Target, the bacterial enzyme 2,3,4,5-tetrahydropyridine-2,6-dicarboxylate N-acetyltransferase: MIRADLNSIEIGSFTNIQDLSVLHVETSHPMKIGSHVSVGHRAILHGCTIEDKVLIGMGAIIMNGAKIGEGSVIGAGALVTENAVIPPRSLVIGFPGKIRRNVSDEELAQIESAAKSYAETAMGYFEA

Starting binder, an 86-residue minibinder: GEDDKEVVREVIEELRKLGFYGLALQFAISFELALEGDKKLFIRFLRKIIKNVPLSSSLRRRLRRVLKAVEKAKSKREIRRIFGLA

In silico complex, binder last:
């Protein structure tokens, strides 16, 4: 579900939002989601900024004012608290989320492949 | 043992061949967490993969054995022993 009735939501190219995920904004927190982002099933994104090539694990929660740096992975079920600033290439795990380590070049390539593959699958489904 | 670690690698490769790159990455991360003692996500992903991914019968059976062993493990050390690690 996408709720943008109080502010804006911007989403870049090759970005996928998987089923049962909620994108919501409030008056002082617009949402901007970059390109090549994959948002896993049942995620909740609320008034946050997500840079390019980020993977949001299934069931993750991203709170108002949070900023997720390029190439980062938010682990399944993790909580990114209000106004948190996650540096680029960070692996964040837990409830509440903690930076565990950097994202490797190999993992970044997998993030890009996930976004690209999902877009290709969606186009095939739509055409069929 | 080492055979069980190889099952995990084989599943990751199969997920990539099927185009499930996001799931493969999340599963690999969940395995890393399990080896550190936090097995909950790994078990969740094991069950999801066994149920929903078209693995070969042999690989699926081997993965079920991994699941059962991990479910019984009660410590980081027990989990690591399943995979032939210290």
């Amino acid at each position: 579900m996408i709720r943008a009735d109080l502010n804006s939501i911007e989403i870049g190219s090759f970005t996928n939002i998987q089923d049962l995920s909620v994108l919501h904004v409030e008056t002082s927190h617009p949402m901007k989601i970059g390109s090549h982002v994959s948002v896993g099933h049942r995620a909740i994104l609320h008034g946050c900024t997500i840079e390019d090539k980020v993977l949001i694990g299934m069931g993750a929660i991203i709170m108002n004012g949070a900023k997720i740096g390029e190439g980062s992975v938010i682990g399944a079920g993790a909580l990114v608290t209000e106004n948190a600033v996650i540096p680029p290439r960070s692996l964040v795990i837990g409830f509440p989320g903690k930076i565990r380590r950097n994202v490797s070049d190999e993992e970044l390539a997998q993030i890009e492949s996930a976004a690209k593959s999902y877009a290709e699958t969606a186009m095939g489904y739509f055409e069929a | 043992g080492e055979d069980d670690k190889e099952v995990v690698r084989e599943v990751i490769e199969e997920l990539r061949k099927l185009g499930f790159y996001g799931l493969a990455l999340q599963f690999a991360i969940s395995f890393e967490l399990a080896l550190e003692g936090d097995k909950k996500l790994f078990i969740r992903f094991l069950r999801k993969i066994i149920k929903n991914v078209p693995l070969s019968s042999s690989l699926r059976r081997r993965l079920r054995r991994v699941l059962k062993a991990v479910e019984k493990a009660k410590s980081k050390r027990e989990i690591r022993r399943i995979f032939g690690l210290a």

The site on the target spans a helical stretch from E107 to E127, strands carrying L91, I93, R100 and R101, and loops carrying L55, M58 and A76. The binder meets it mainly with helices 2 and 3. All structures and outcomes here are predictions from a structural model, and none has been measured.

Each variant edits the working design, the best binder so far, and is compared with it.

## Variant 1

What does Q26→W/K48→L, in helices 2 and 3, do to the starting binder?

Prediction: The modelled interface deteriorates sharply, and no reliable pose emerges. Binder Q26 lay against target L55 and hydrogen-bonded to the M58 backbone, while binder K48 rested on M58. Tryptophan may be too bulky here, though either edit could be responsible.

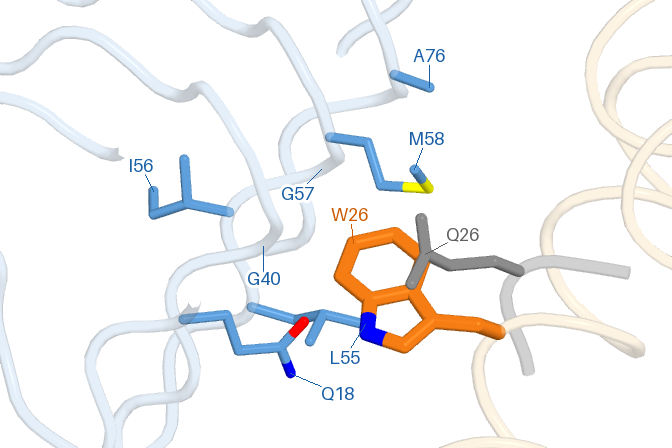
Q26→W near target L55 and M58, with the old side chain gray, the new one orange and target residues blue. Throughout, dashed lines are the polar contacts of just the one model drawn; the text counts only contacts that most of the models share.

## Variant 2

How does I29→L, in the middle of helix 2, fare?

Prediction: It is inferior by the score. Leucine still meets target L91, but binder K48 loses contact with target M58. The two side chains are isomers, so their different branching may alter how the binder sits.

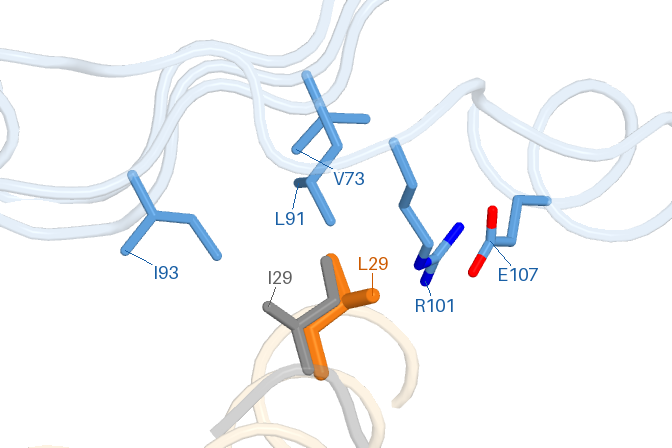
I29→L near target L91 and I93.

## Variant 3

What follows from L25→P, a turn earlier in helix 2?

Prediction: Predicted binding is reduced. Leucine lay along target E107 and Q110, whereas proline meets L55 and A114 in a shifted pose. New contacts form with target Y118 and T121, but binder R16 loses its hydrogen bond to target Q110, and binder E32 its salt bridge to target R101. The rigid ring probably reseats the helix.

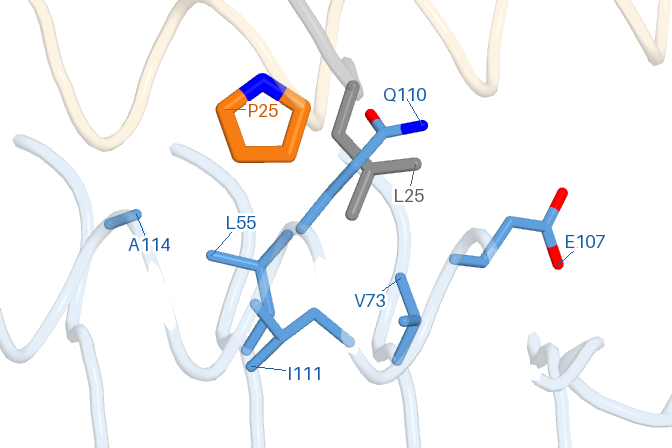
L25→P near target L55, E107, Q110 and A114.

## Variant 4

What is the effect of I29→G?

Prediction: Predicted binding is greatly reduced, with no dependable pose. Glycine has no side chain to cover target L91 and also tends to destabilize helices, either of which could explain the loss.

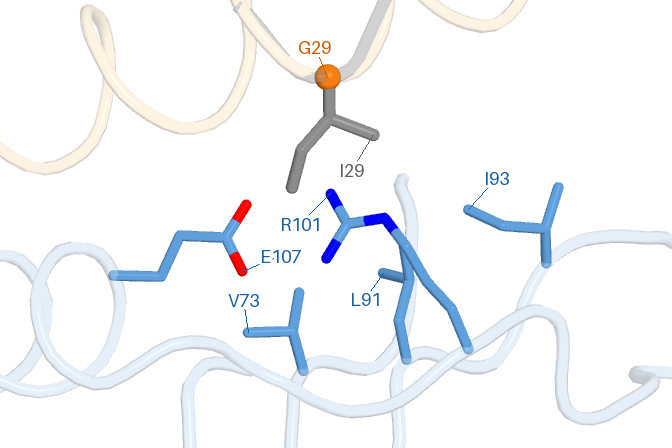
I29→G, overlaid on the earlier pose, near target L91 and I93.

## Variant 5

How does the binder respond to E36→Y/L41→K, in helices 2 and 3?

Prediction: The score is far inferior, and the model cannot place the binder with confidence. Binder E36 formed a salt bridge with target R100, and binder L41 covered target A76. One edit removes a paired charge and the other puts a charge at a nonpolar contact, so both are suspect.

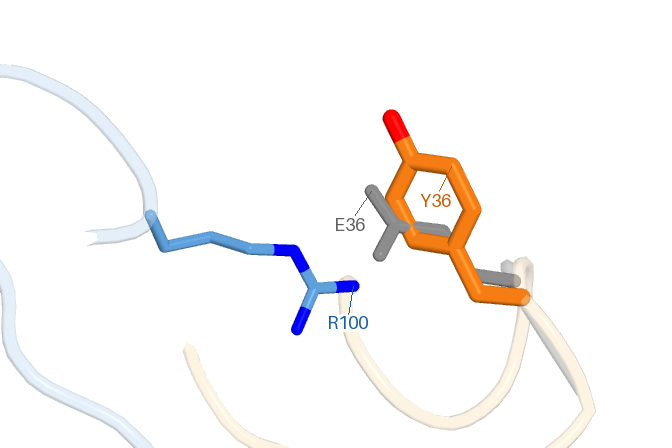
E36→Y, overlaid on the earlier pose, near target R100.

## Variant 6

What happens with L25→N/L33→D, both in helix 2?

Prediction: The modelled interface deteriorates severely, leaving the pose uncertain. Binder L25 lay against target E107 and Q110, and binder L33 against target I93. Shorter, polar replacements are probably costly to bury, though their separate effects are unknown.

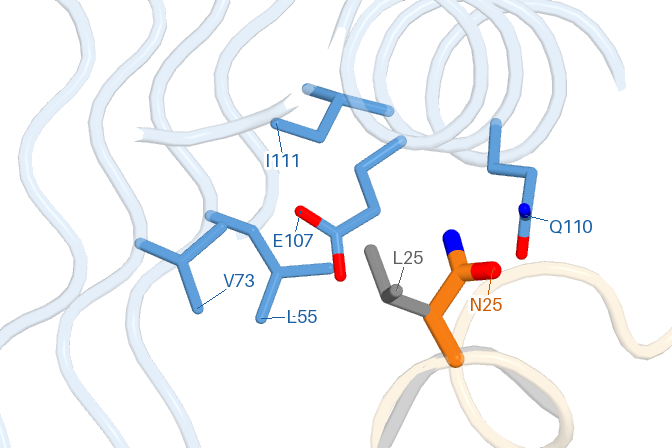
L25→N, overlaid on the earlier pose, near target E107 and Q110.

## Variant 7

Where does S30→Q/L41→F, in helices 2 and 3, lead?

Prediction: Predicted binding is improved, and this becomes the working design. Binder F41 keeps leucine's contact with target A76 and extends to G77. Binder Q30 grazes A76, where serine had no steady contact. A broad ring plausibly suits these small loop residues, but the edits share the credit.

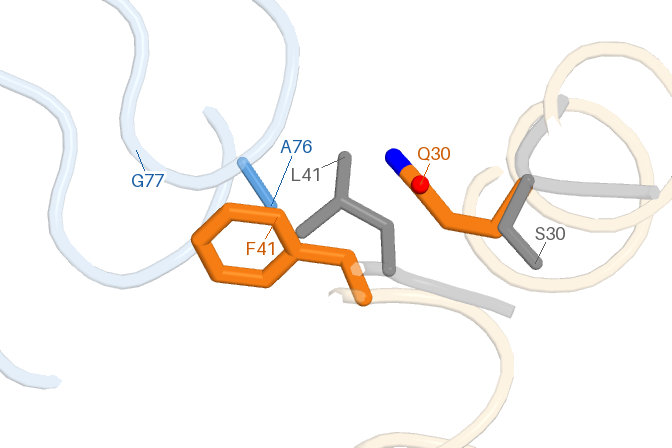
S30→Q/L41→F near target A76 and G77.

## Variant 8

What comes of Q26→E/K51→N, in helices 2 and 3?

Prediction: The modelled interface improves, and both edits are carried forward. Binder E26 keeps the contact with target L55 and the hydrogen bond to the M58 backbone, and adds G57. Binder N51 gives up lysine's slight contact with target E127. Glutamate has glutamine's reach and may accept a backbone hydrogen bond more readily, although its contribution is not isolated.

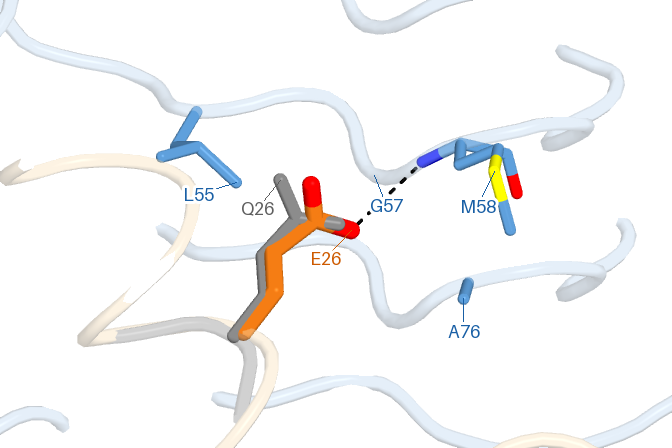
Q26→E near target L55, G57 and M58.

## Variant 9

How does E26→D/L33→N, along helix 2, compare?

Prediction: It is much inferior by the score. Binder D26 loses the hydrogen bond to target M58 and only brushes the nearby loops. Binder N33 skims target I93 and R100, where leucine had settled firmly. Binder I29 gains contact with I93, but both replacements seem to fall short of their partners.

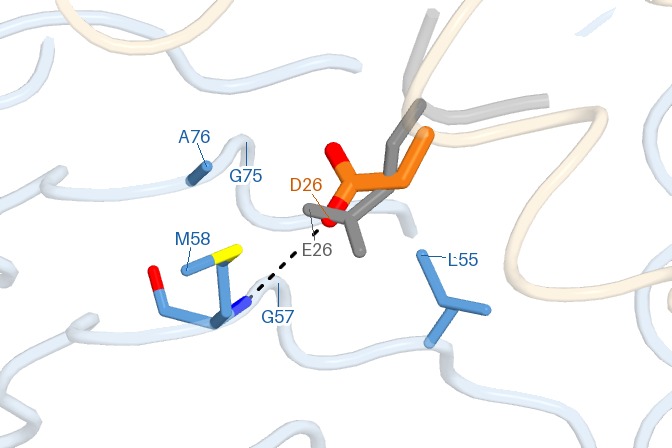
E26→D near target G57, M58, G75 and A76.

## Variant 10

What does E2→M/F45→L, in helices 1 and 3, change?

Prediction: Predicted binding is strongly reduced. Binder F45 spanned target M58 and A76, but leucine reaches only M58, and binder E26 loses target G57. Position 2 has no steady contact either way, so the missing ring is the likelier cause.

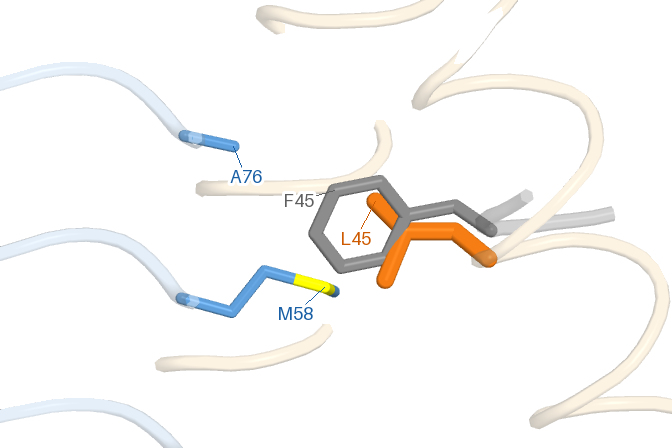
F45→L near target M58 and A76.

## Variant 11

What results from E32→V/R44→K, in helices 2 and 3?

Prediction: The modelled interface deteriorates greatly, with no trustworthy pose. Binder E32 paired with target R101, which valine cannot do. Binder R44 only grazed target M58, and lysine preserves its charge, so suspicion falls more on the loss of the acid.

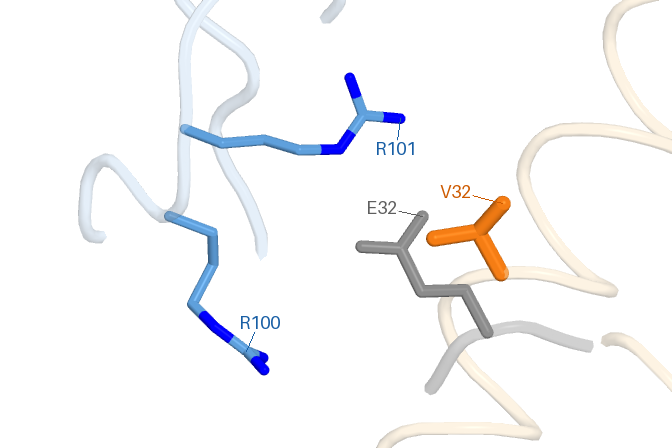
E32→V near target R100 and R101.

## Variant 12

How does Y21→M/E32→Q, both in helix 2, turn out?

Prediction: The variant scores far below the working design. Binder M21 keeps tyrosine's contacts with target S113 and A114 but loses S117. Binder Q32 trades the salt bridge to target R101 for a hydrogen bond, and binder L33 parts from target R100. The ring, the charge or both may matter.

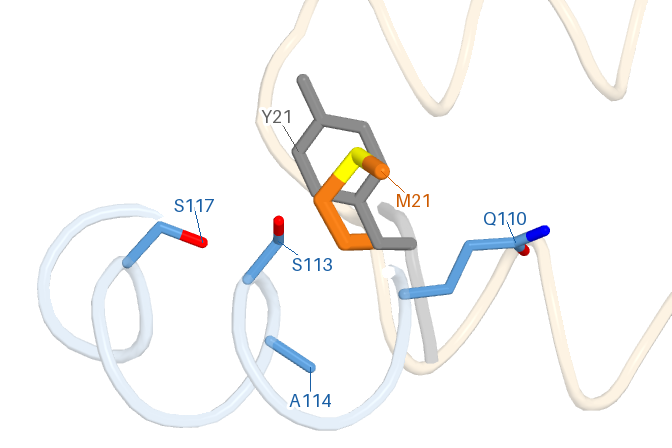
Y21→M near target S113, A114 and S117.

## Variant 13

What does the model make of E26→D/L33→K?

Prediction: Predicted binding is heavily reduced, and no clear pose is found. Aspartate may again be too short for the target's M58 backbone. Lysine replaces a leucine that touched target I93 and R100, potentially setting two positive charges side by side.

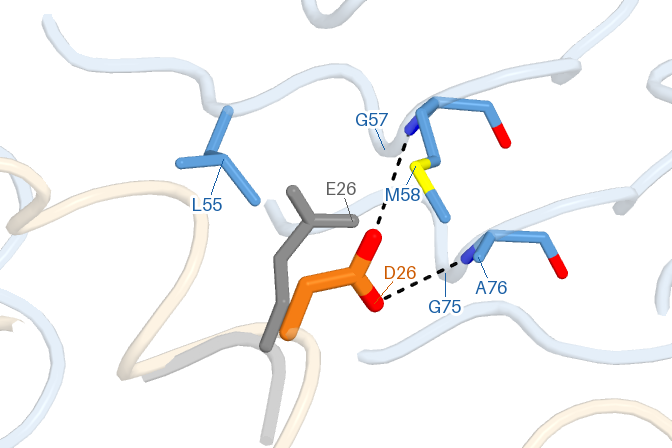
E26→D near target L55, G57 and M58.

## Variant 14

What about E36→D, toward the end of helix 2?

Prediction: It is superior by the score and joins the working design. Both acids form a salt bridge with target R100, so the contacts do not explain the gain. Perhaps the shorter side chain gives up less freedom on pairing.

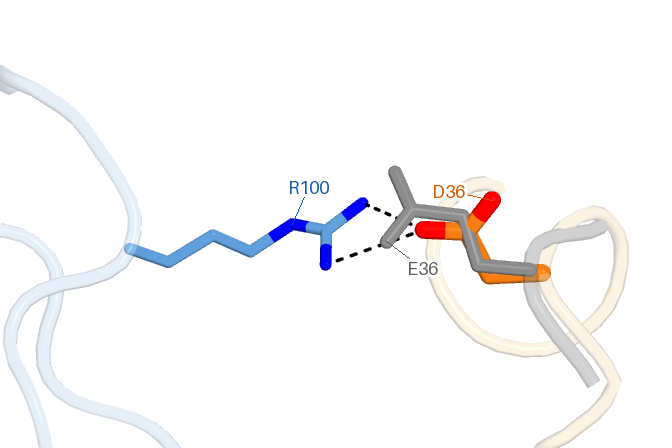
E36→D near target R100.

## Variant 15

What follows from F20→I/Y21→E, where a loop enters helix 2?

Prediction: The modelled interface deteriorates markedly. In the working design, binder F20 covers target A119, E120 and M123, while isoleucine holds no steady contact. Binder E21 hydrogen-bonds to target S113 and touches A114, but loses S117. The backbone of binder residues 21 to 23 lets go of target E120, and binder R16 releases target Q110. The rings may help position this segment, and the new acid may repel E120.

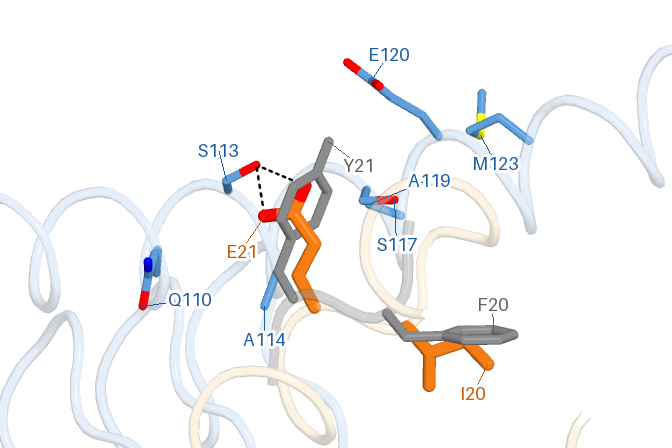
F20→I/Y21→E near target S113, A114, S117, A119, E120 and M123.

## Variant 16

How does L25→F/E26→M, a pair of neighbors, perform?

Prediction: It is far inferior by the score. Binder F25 adds target L55 and V73 to leucine's contacts with E107, Q110 and I111. Binder M26 keeps L55 but loses G57 and the hydrogen bond to M58. Binder residues 19 to 21 also shed contacts, so extra nonpolar packing apparently does not offset these losses.

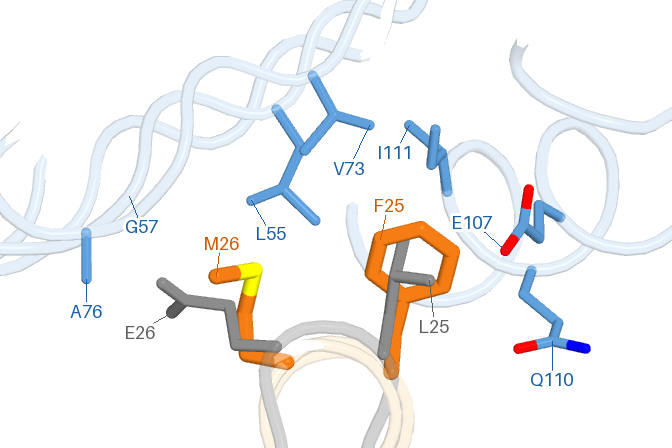
L25→F/E26→M near target L55, G57, V73, E107, Q110 and I111.

## Variant 17

What is the outcome of A24→Q/L33→K, both in helix 2?

Prediction: Predicted binding is sharply reduced, and the pose is unresolved. Binder A24 had no steady target contact. That points toward lysine beside target I93 and R100, as in variant 13, though L33→K is never tested alone.

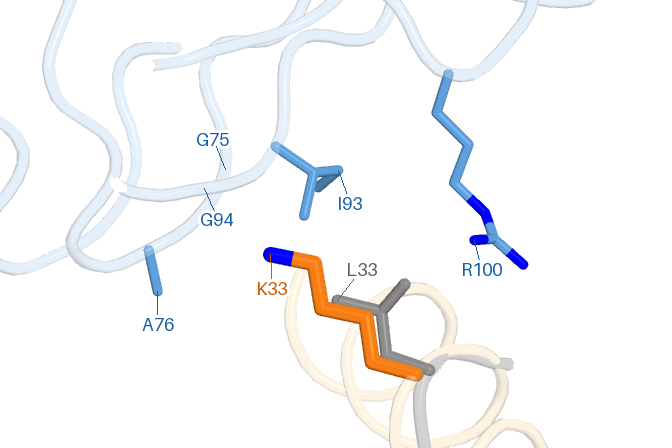
L33→K, overlaid on the earlier pose, near target I93 and R100.

## Variant 18

What does E26→K do?

Prediction: The modelled interface deteriorates by a wide margin. Lysine still touches target L55 but loses G57 and the hydrogen bond to M58, and binder F20 and G22 lose their contacts with target E120. Glutamine and glutamate can both accept a backbone hydrogen bond and lysine cannot, which suggests that this position needs an acceptor.

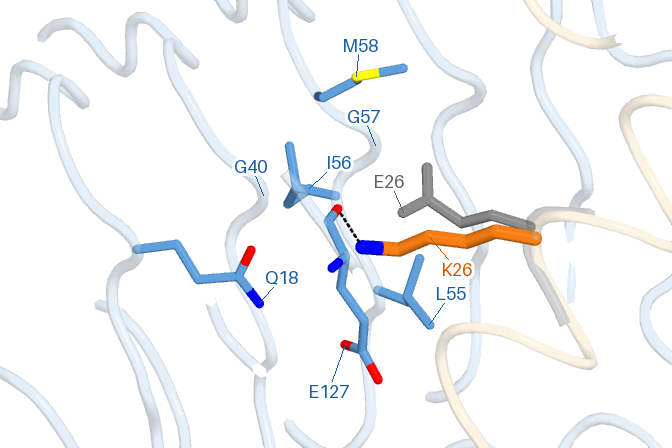
E26→K near target L55, G57 and M58.

## Variant 19

How does L33→V compare?

Prediction: Predicted binding is essentially unchanged, and the working design keeps leucine. Valine loses contact with target R100 but still meets I93. Given the poor variants with polar residues here, nonpolar contact with I93 seems to matter more than length.

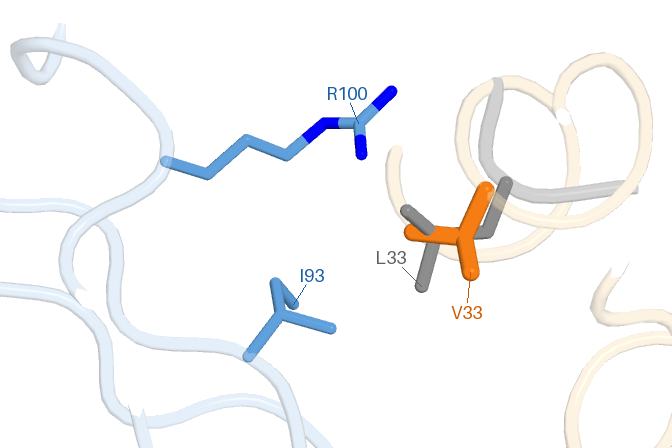
L33→V near target I93 and R100.

## The resulting design

The best design is variant 14, carrying Q26→E/S30→Q/E36→D/L41→F/K51→N. It is far superior to the start by the score, and its interface is modelled with confidence.

Its sequence: GEDDKEVVREVIEELRKLGFYGLALEFAIQFELALDGDKKFFIRFLRKIINNVPLSSSLRRRLRRVLKAVEKAKSKREIRRIFGLA

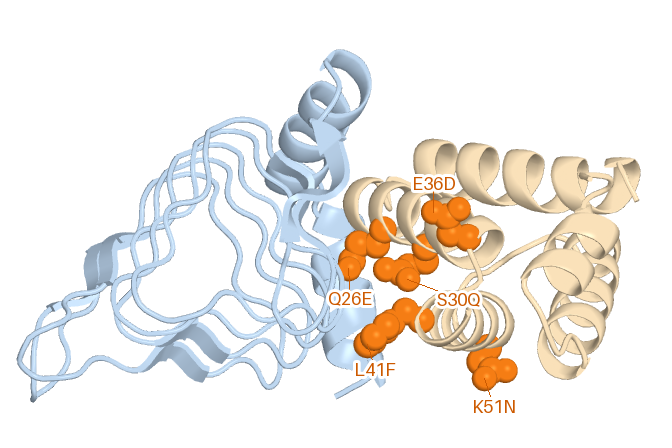
The final complex, with the target pale blue, the binder pale orange and the changed side chains as orange spheres.

The predictions favor a helix 2 that combines nonpolar packing with well-placed polar partners. On the binder, they favor leucine at 25 along the target's helix, isoleucine at 29 against target L91, and leucine or valine at 33 against target I93. Position 26 appears to need an acceptor long enough to reach the target's M58 backbone, as glutamate and glutamine are. Acids at binder positions 32 and 36 complement target R100 and R101, with aspartate preferred at 36.

Aromatic rings are favored on both flanks, although the evidence comes from paired edits. Binder F20 and Y21 lie on the target's S113 to M123 stretch, where the binder's backbone also bonds to E120. Binder F41 and F45 together cover target M58, A76 and G77.

The predictions most directly disfavor proline at 25, glycine or leucine at 29, and lysine at 26. With less certainty, they also argue against polar residues at 33, shortening position 26, neutralizing either acid that faces the target's arginines, and removing the aromatic rings.